# Shaping a nanobody against a DUF1330 protein

A glutamine on a helix of the target, a DUF1330 domain-containing protein from Alphaproteobacteria, hydrogen-bonds with the backbone of the starting nanobody's CDR3 loop. Around it lie alanines, leucines and prolines, bordered by lysines. All structures and outcomes here come from computation, and none is a measurement of binding.

Target sequence: MTAHVIVIAKPDPGKAAGAKKYAESVQPLLKAAGVAPKLKGPIVETLAGKSSPATALVLEFPDHAAAKAFFEQEAYQDLIPLRDDSFLHMEIHILGPSA

Starting nanobody: QVQLQESGGGLVQAGGSLRLSCAASGRIPDLFLMGWYRQAPGKEREFVATILDGDITNYADSVKGRFTISRDNAKNTVYLQMNSLKPEDTAVYYCAATNNWLAIDLSPNEAYYSYWGQGTQVTVSS

Folding the sequences together gives this model.
């Protein structure tokens, strides 16, 4: 059934150009996969937690396998070094299936 | 290809007001973040204000309380209402925008913006 991916991220302020390039590379991949964000926006207040993330979003995929395949595709995998260099915090989680 | 065009600049006396507009044209993606920067002669370009979705804004300390950023998402247009203008506000004002929603924060770092206008001159006389 439908799978959701939650992303919680904080770009490194010293690497804003890299974070922008990552986003400019990933957003077309999501569009090509027919994925638009179900929810997106800046985090304006953190009520609890040790990190101070800046952005949250929810992506909707047709199923768990489609979500995994998106992140395992070569075009995305090639961006991981840029991602890891450009973000202070990056969590990408596949949420359980809709029952 | 997005093109940004500023308008509304001009000459105004200190204490006066101006309203800048910036309209996006061409193949317009969903512009997520829009903002204003300015550059005075001999100085580096500096942050003025940024806006996300109409309610979430950030301002440089030097303009807070005097300038108001707003946007009309249906028109892909951002506005800057400038009140209580001072000679030090004299600069070329640049509109900036990005459709980057994946890796955004509201920091004043201009490296987040993908599209820039050509600028409009604001001159505040004493």
């Amino acid at each position: 059934m439908t799978a959701h991916v939650i992303v919680i991220a904080k770009p490194d302020p010293g690497k804003a150009a890299g974070a922008k390039k990552y986003a400019e590379s990933v957003q077309p991949l999501l569009k090509a996969a027919g994925v638009a964000p179900k929810l997106k926006g800046p985090i304006v207040e953190t009520l609890a937690g040790k990190s101070s993330p800046a952005t949250a979003l929810v992506l909707e995929f047709p199923d768990h396998a489609a979500a995994k395949a998106f992140f395992e595709q070569e075009a995305y995998q090639d961006l991981i070094p840029l991602r890891d260099d450009s973000f202070l915090h990056m969590e990408i989680h596949i949420l359980g299936p809709s029952a | 290809q997005v093109q940004l065009q500023e308008s509304g600049g001009g000459l105004v006396q200190a204490g006066g007001s101006l309203r800048l507009s910036c309209a996006a044209s061409g193949r317009i993606p969903d512009l997520f973040l829009m903002g204003w920067y300015r550059q005075a002669p001999g100085k580096e370009r500096e942050f003025v204000a940024t806006i996300l979705d109409g309610d979430i804004t950030n301002y440089a300390d030097s303009v807070k309380g005097r300038f108001t950023i707003s946007r009309d998402n249906a028109k892909n247009t951002v506005y800057l209402q400038m009140n209580s203008l001072k000679p030090e506000d004299t600069a070329v004002y640049y509109c900036a925008a990005t459709n980057n929603w994946l890796a955004i924060d509201l920091s004043p770092n201009e490296a987040y913006y993908s599209y820039w206008g050509q600028g409009t001159q604001v001159t505040v006389s004493s």

Numbering runs sequentially along each chain, without an antibody scheme. Every mutation is in the binder and is made on the running best, initially the starting nanobody. Mutations carry forward only when a design outperforms the running best.

1. What comes of threonine in place of Asn100 and isoleucine in place of Trp101? In CDR3, Asn100 grazes the target helix, while Trp101 lies against target Gln27, Leu30, Pro37, Lys40 and Leu59. Prediction: The design underperforms in silico, with no reliable pose. Isoleucine may be too small to cover the tryptophan's patch, though either mutation could be responsible.

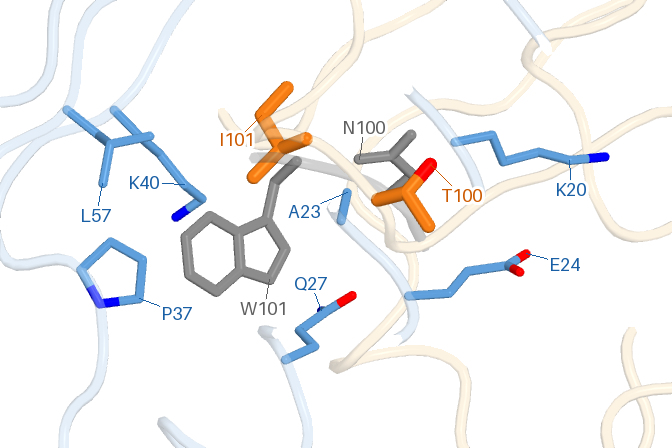
Binder Thr100 and Ile101 near target Gln27 and Pro37, with old side chains gray, new ones orange and target residues blue. Throughout, dashed lines are the polar contacts of just the one model drawn; the description keeps to bonds found in a majority of the models.

2. How does CDR3 fare with valine in place of Leu102 and glutamate in place of Ser114? Leu102 touches target Ala23, Val26, Gln27 and Leu57, and Ser114 hydrogen-bonds to target Glu24. Prediction: It underperforms badly and cannot be placed with confidence. Valine may lack reach, and the new glutamate may repel target Glu24.

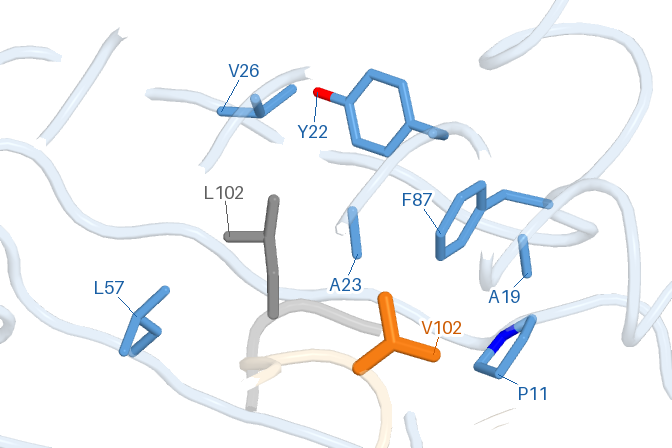
Valine in place of Leu102, near target Ala23, Val26 and Leu57.

3. What about leucine in place of both Asn100 and Ala103? Asn100 brushes target Lys20, Ala23 and Gln27, while Ala103 meets target Ala19 and Phe87. Prediction: This design outperforms by a wide margin in silico and becomes the running best. Leu100 rests on target Lys20, Ala23 and Glu24, and Leu103 adds target Lys20 and Ala23. Together they probably bury more of the helix's nonpolar surface, including the lysine's hydrocarbon stem.

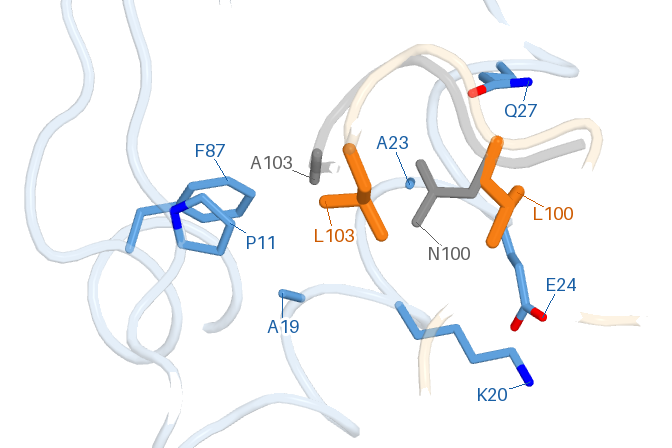
Leucines at binder positions 100 and 103, beside target Ala19, Lys20, Ala23 and Glu24.

4. What follows from glycine in place of Pro108 and glutamate in place of Ala111? In CDR3, Pro108 has no lasting target contact, and Ala111 makes a backbone hydrogen bond to target Lys20. Prediction: The design ties with the running best. Glu111 touches target Ala16, and binder Tyr113 takes over the bond to Lys20, suggesting an even trade.

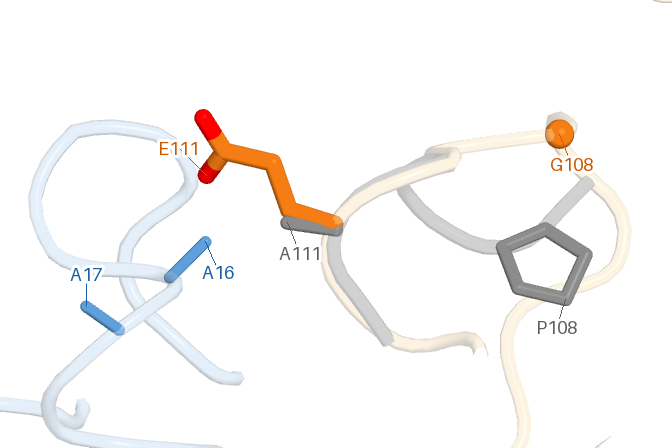
Binder Gly108 and Glu111, with target Ala16 and Ala17.

5. What happens with valine in place of Phe32 and asparagine in place of Leu100? Phe32, in CDR1, leans on target Lys40, and Leu100 covers the helix. Prediction: The pair underperforms. Val32 still reaches Lys40, while Asn100 hydrogen-bonds to the backbone of target Ala23 but gives up packing against Lys20 and Glu24. That lost cover is the likelier cost.

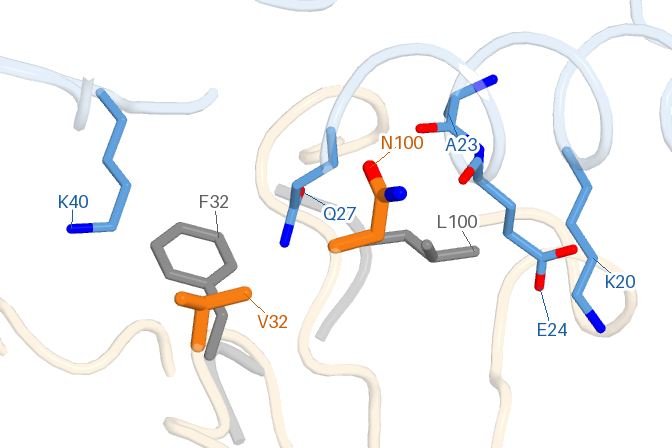
Binder Val32 and Asn100, with target Ala23, Gln27 and Lys40.

6. How do serine in place of Asn99 and aspartate in place of Tyr113 compare? In CDR3, Asn99 has a backbone hydrogen bond to target Gln27, and Tyr113 skims target Lys20. Prediction: The design underperforms heavily, and no dependable pose emerges. Such sparse side-chain contacts do not explain the drop.

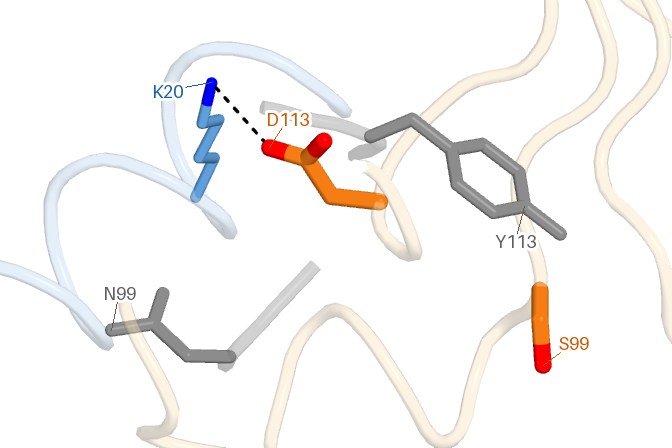
Binder Ser99 and Asp113, with target Lys20.

7. What of tyrosine in place of Leu100 and leucine in place of Ile104? Leu100 lies on the helix, while Ile104 touches target strand residues Gly41, Pro42 and Thr55. Prediction: In silico, this design underperforms. Tyr100 adds a hydrogen bond to target Glu24, and Leu104 shifts toward target Lys40. The ring may fit the helix less well, but the contacts give no clear cause.

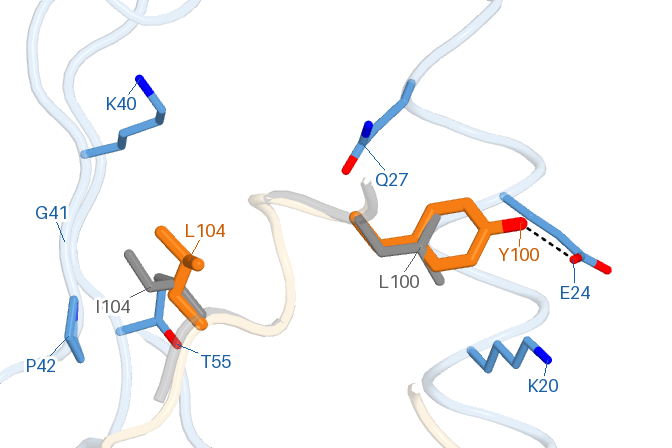
Binder Tyr100 and Leu104, with target Glu24, Lys40, Pro42 and Thr55.

8. What does asparagine do in place of both Trp101 and Ile104? Trp101 spans the patch around target Leu30, Pro37 and Leu57, and Ile104 covers target Gly41, Pro42 and Thr55. Prediction: The result underperforms severely, with its placement uncertain. Small polar amides are probably poor substitutes on these largely nonpolar surfaces.

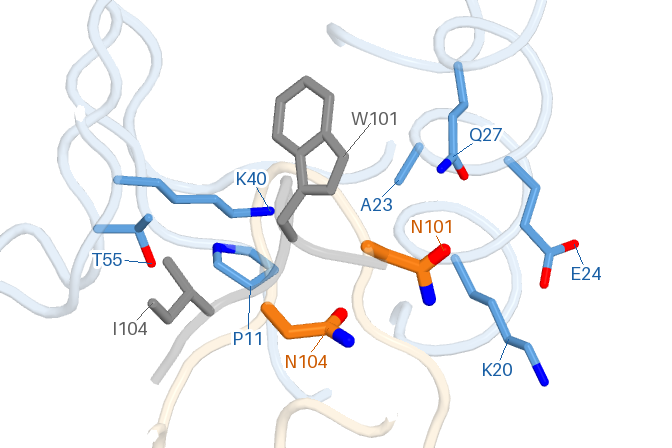
Asparagines at binder positions 101 and 104, with target Gln27, Lys40 and Thr55.

9. What comes of asparagine in place of Asp30 and lysine in place of Asn58? These CDR1 and CDR2 residues make no consistent target contact. Prediction: Performance is essentially unchanged. Neither new residue engages the target, which probably explains why the charge changes matter little.

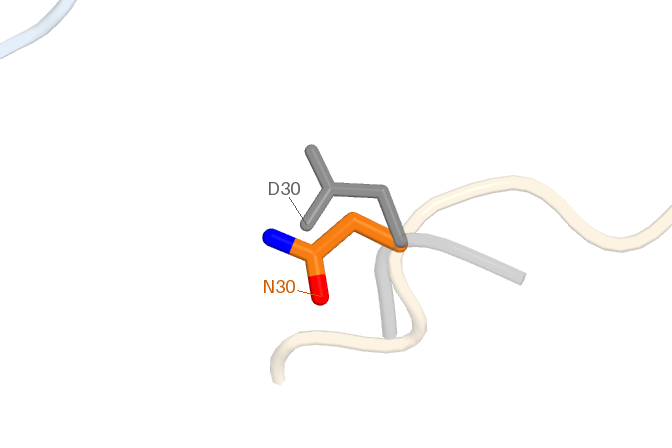
Asparagine in place of Asp30, with no target residue near enough to draw.

10. What about serine in place of Ile56 and leucine in place of Ile104? Ile56, in CDR2, touches target Pro42, as does Ile104. Prediction: The design is level with the running best. Ser56 loses contact, while Leu104 keeps isoleucine's partners and adds target Lys40. Leucine seems tolerated here, which casts suspicion on the tyrosine in design 7.

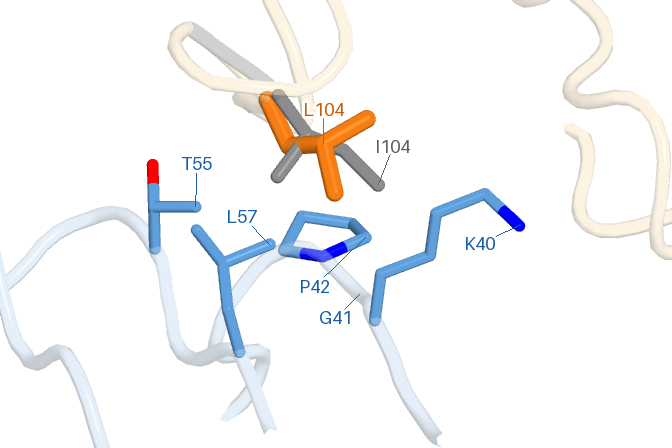
Leucine in place of Ile104, beside target Lys40, Gly41, Pro42 and Thr55.

11. How does the loop fare with tryptophan in place of Leu100 and glutamine in place of Ile104? The old residues cover the target's helix and strands, respectively. Prediction: It underperforms by a large margin. Trp100 loses target Glu24, and Gln104 keeps only the backbone hydrogen bond to target Thr55. Excess bulk and lost nonpolar packing may both contribute.

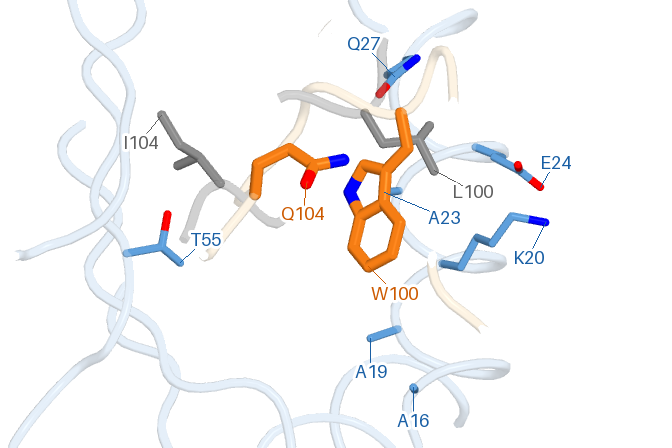
Binder Trp100 and Gln104, with target Lys20, Ala23 and Thr55.

12. What follows from histidine in place of Leu106 and glutamate in place of Tyr113? In CDR3, Leu106 sits on target Pro42 and Val44, and Tyr113 grazes target Lys20. Prediction: The design strongly underperforms in silico and has no trustworthy pose. Histidine may suit that nonpolar patch poorly, or an acid at 113 may unsettle the loop, consistent with design 6.

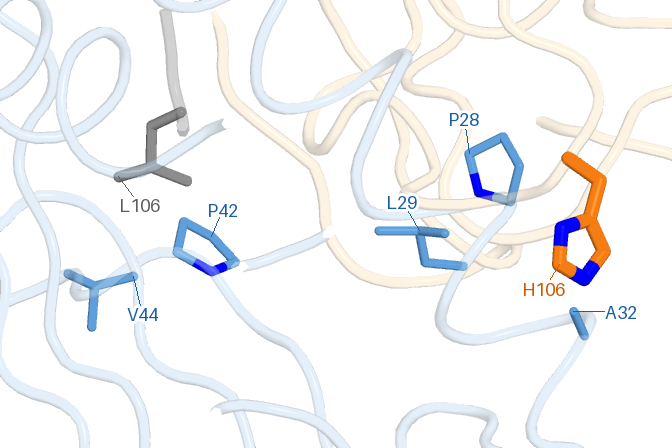
Histidine in place of Leu106, laid onto the earlier design's pose, with target Pro42 and Val44.

13. What happens with threonine in place of Leu52 and glutamine in place of Asn99? Leu52, in CDR2, touches target Pro42, and Asn99 bonds through its backbone to target Gln27. Prediction: The design holds even. Both contacts persist, plausibly because threonine still reaches the proline and a backbone bond needs no particular side chain.

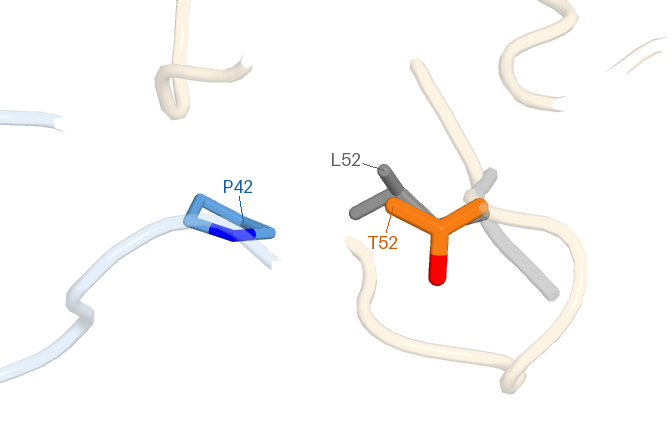
Threonine in place of Leu52, beside target Pro42.

14. And threonine in place of Leu52 with aspartate in place of Asn99? The old partners are again target Pro42 and Gln27. Prediction: This pair outperforms in silico and becomes the running best. Both contacts remain, and binder Asn109 regains target Ala16. Only position 99 differs from design 13, so aspartate accounts for the edge over that design, though its own contacts do not show why.

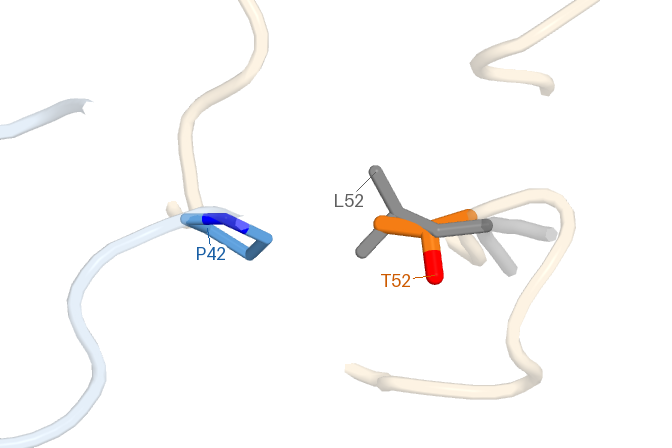
Threonine in place of Leu52, with target Pro42.

15. What of tryptophan in place of Phe32 and asparagine in place of Asp53? Phe32 rests against target Lys40, with which Asp53, in CDR2, forms a salt bridge. Prediction: The design underperforms. Trp32 extends to target Gly41 and Pro42, but neutral Asn53 hardly meets the lysine. Losing the charge pair may hurt, as may crowding, since binder Ile104 loses target Gly41.

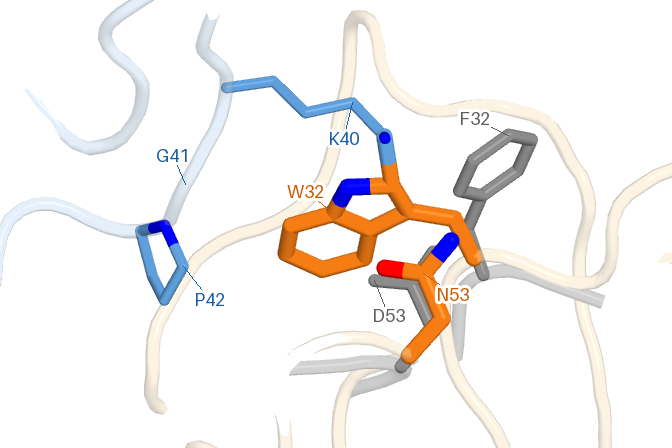
Binder Trp32 and Asn53, with target Lys40, Gly41 and Pro42.

16. How do glutamate in place of Asp53 and aspartate in place of Tyr112 compare? Asp53 pairs with target Lys40, and Tyr112, in CDR3, covers target Pro11, Ala16 and Ala19. Prediction: Together they underperform sharply. Glu53 preserves the salt bridge, whereas Asp112 scarcely reaches the target. Removing the ring from a nonpolar patch is the likelier cause.

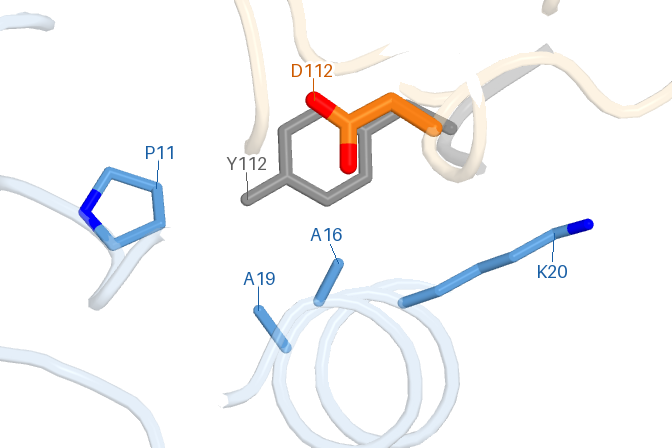
Aspartate in place of Tyr112, near target Pro11, Ala16, Ala19 and Lys20.

17. What comes of asparagine in place of Trp101 and aspartate in place of Ala111? Trp101 covers its leucine-rich target patch, and Ala111 has a backbone bond to target Lys20. Prediction: The design underperforms in silico. Both positions keep their backbone bonds, but Asn101 loses target Leu30, Leu57 and Leu59, suggesting that tryptophan's broad nonpolar face matters.

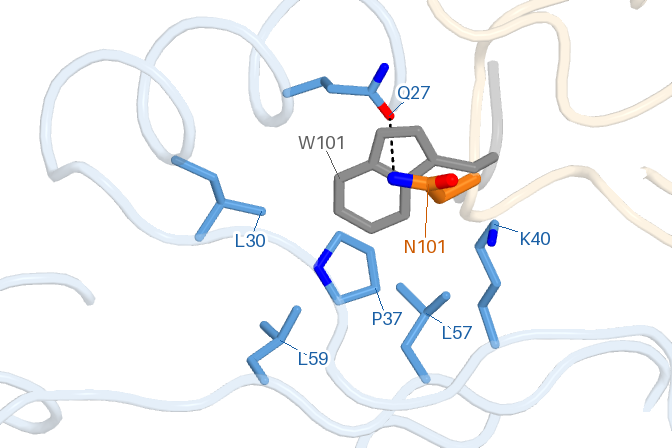
Asparagine in place of Trp101, with target Gln27, Leu30, Pro37 and Lys40.

18. What about leucine in place of Asp105 and tryptophan in place of Asn109? In CDR3, Asp105 brushes target Pro42 and Ala54, and Asn109 touches target Ala16. Prediction: This design underperforms greatly, leaving no convincing pose. Tryptophan may be too bulky here, although the pair does not isolate it.

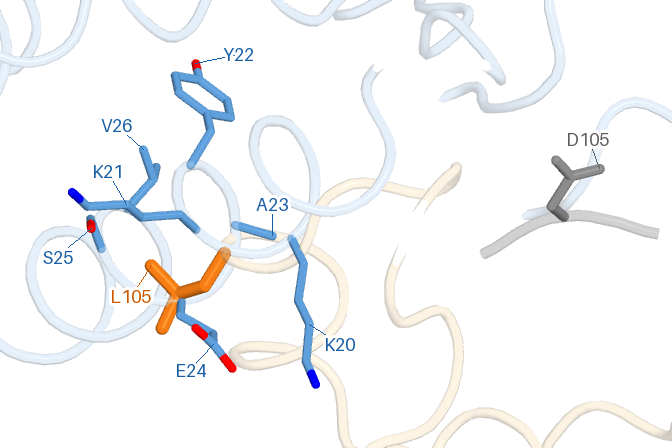
Leucine in place of Asp105, laid onto the earlier design's pose, with target Lys20, Tyr22 and Ala23.

19. What happens with valine in place of Phe32 and leucine in place of Asp105? Phe32 contacts target Lys40, and Asp105 only skims target Pro42 and Ala54. Prediction: The design outperforms in silico and becomes the running best. Val32 retains Lys40, Leu105 settles on target Pro11 and Ala54, and binder Trp101 shifts toward target Lys31 and Ala36. Trading a charge for hydrocarbon beside nonpolar residues plausibly helps, though neither mutation is tested alone.

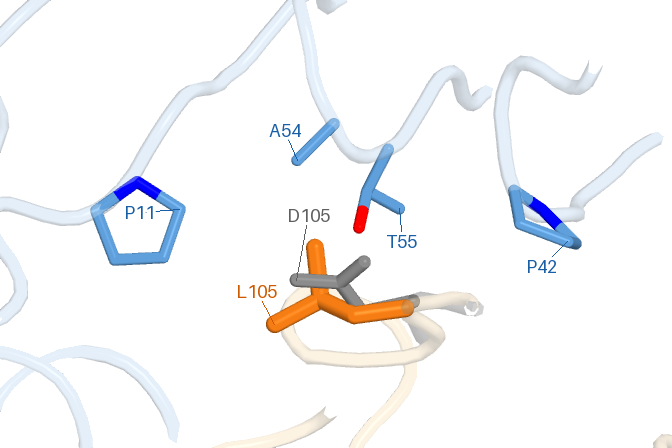
Leucine in place of Asp105, beside target Pro11, Pro42, Ala54 and Thr55.

Design 19 is the overall best and far outperforms the starting nanobody in silico. It carries Val32, Thr52, Asp99, Leu100, Leu103 and Leu105.

Final nanobody: QVQLQESGGGLVQAGGSLRLSCAASGRIPDLVLMGWYRQAPGKEREFVATITDGDITNYADSVKGRFTISRDNAKNTVYLQMNSLKPEDTAVYYCAATDLWLLILLSPNEAYYSYWGQGTQVTVSS

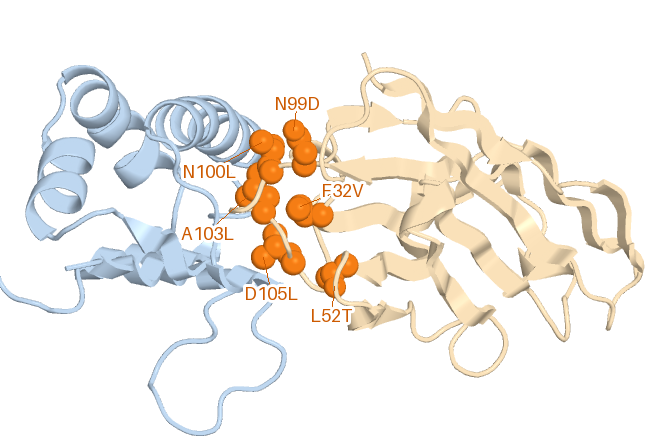
The whole final complex, target pale blue and binder pale orange, with side chains that differ from the start as orange spheres.

Against this target, the predictions favor a hydrophobic CDR3 stretch from position 100 to 106. Leucines at 100, 102 and 103 cover the helix around target Ala23, and Trp101 spreads over target Gln27, Leu30 and Pro37. Isoleucine or leucine at 104 lies on target Gly41 and Pro42, while Leu105 and Leu106 extend the cover to target Ala54 and Val44. At the edges, the favored binder has Tyr112 over target Pro11 and Ala16, an acid at 53 facing target Lys40, and aspartate at 99.

The predictions disfavor shrinking binder Trp101 or Leu102, aromatic rings or asparagine at 100, polar residues at 104 or 106, tryptophan at 109, and acids at 112 or 113. Because the mutations come in pairs, most of these preferences remain inferences about predicted binding.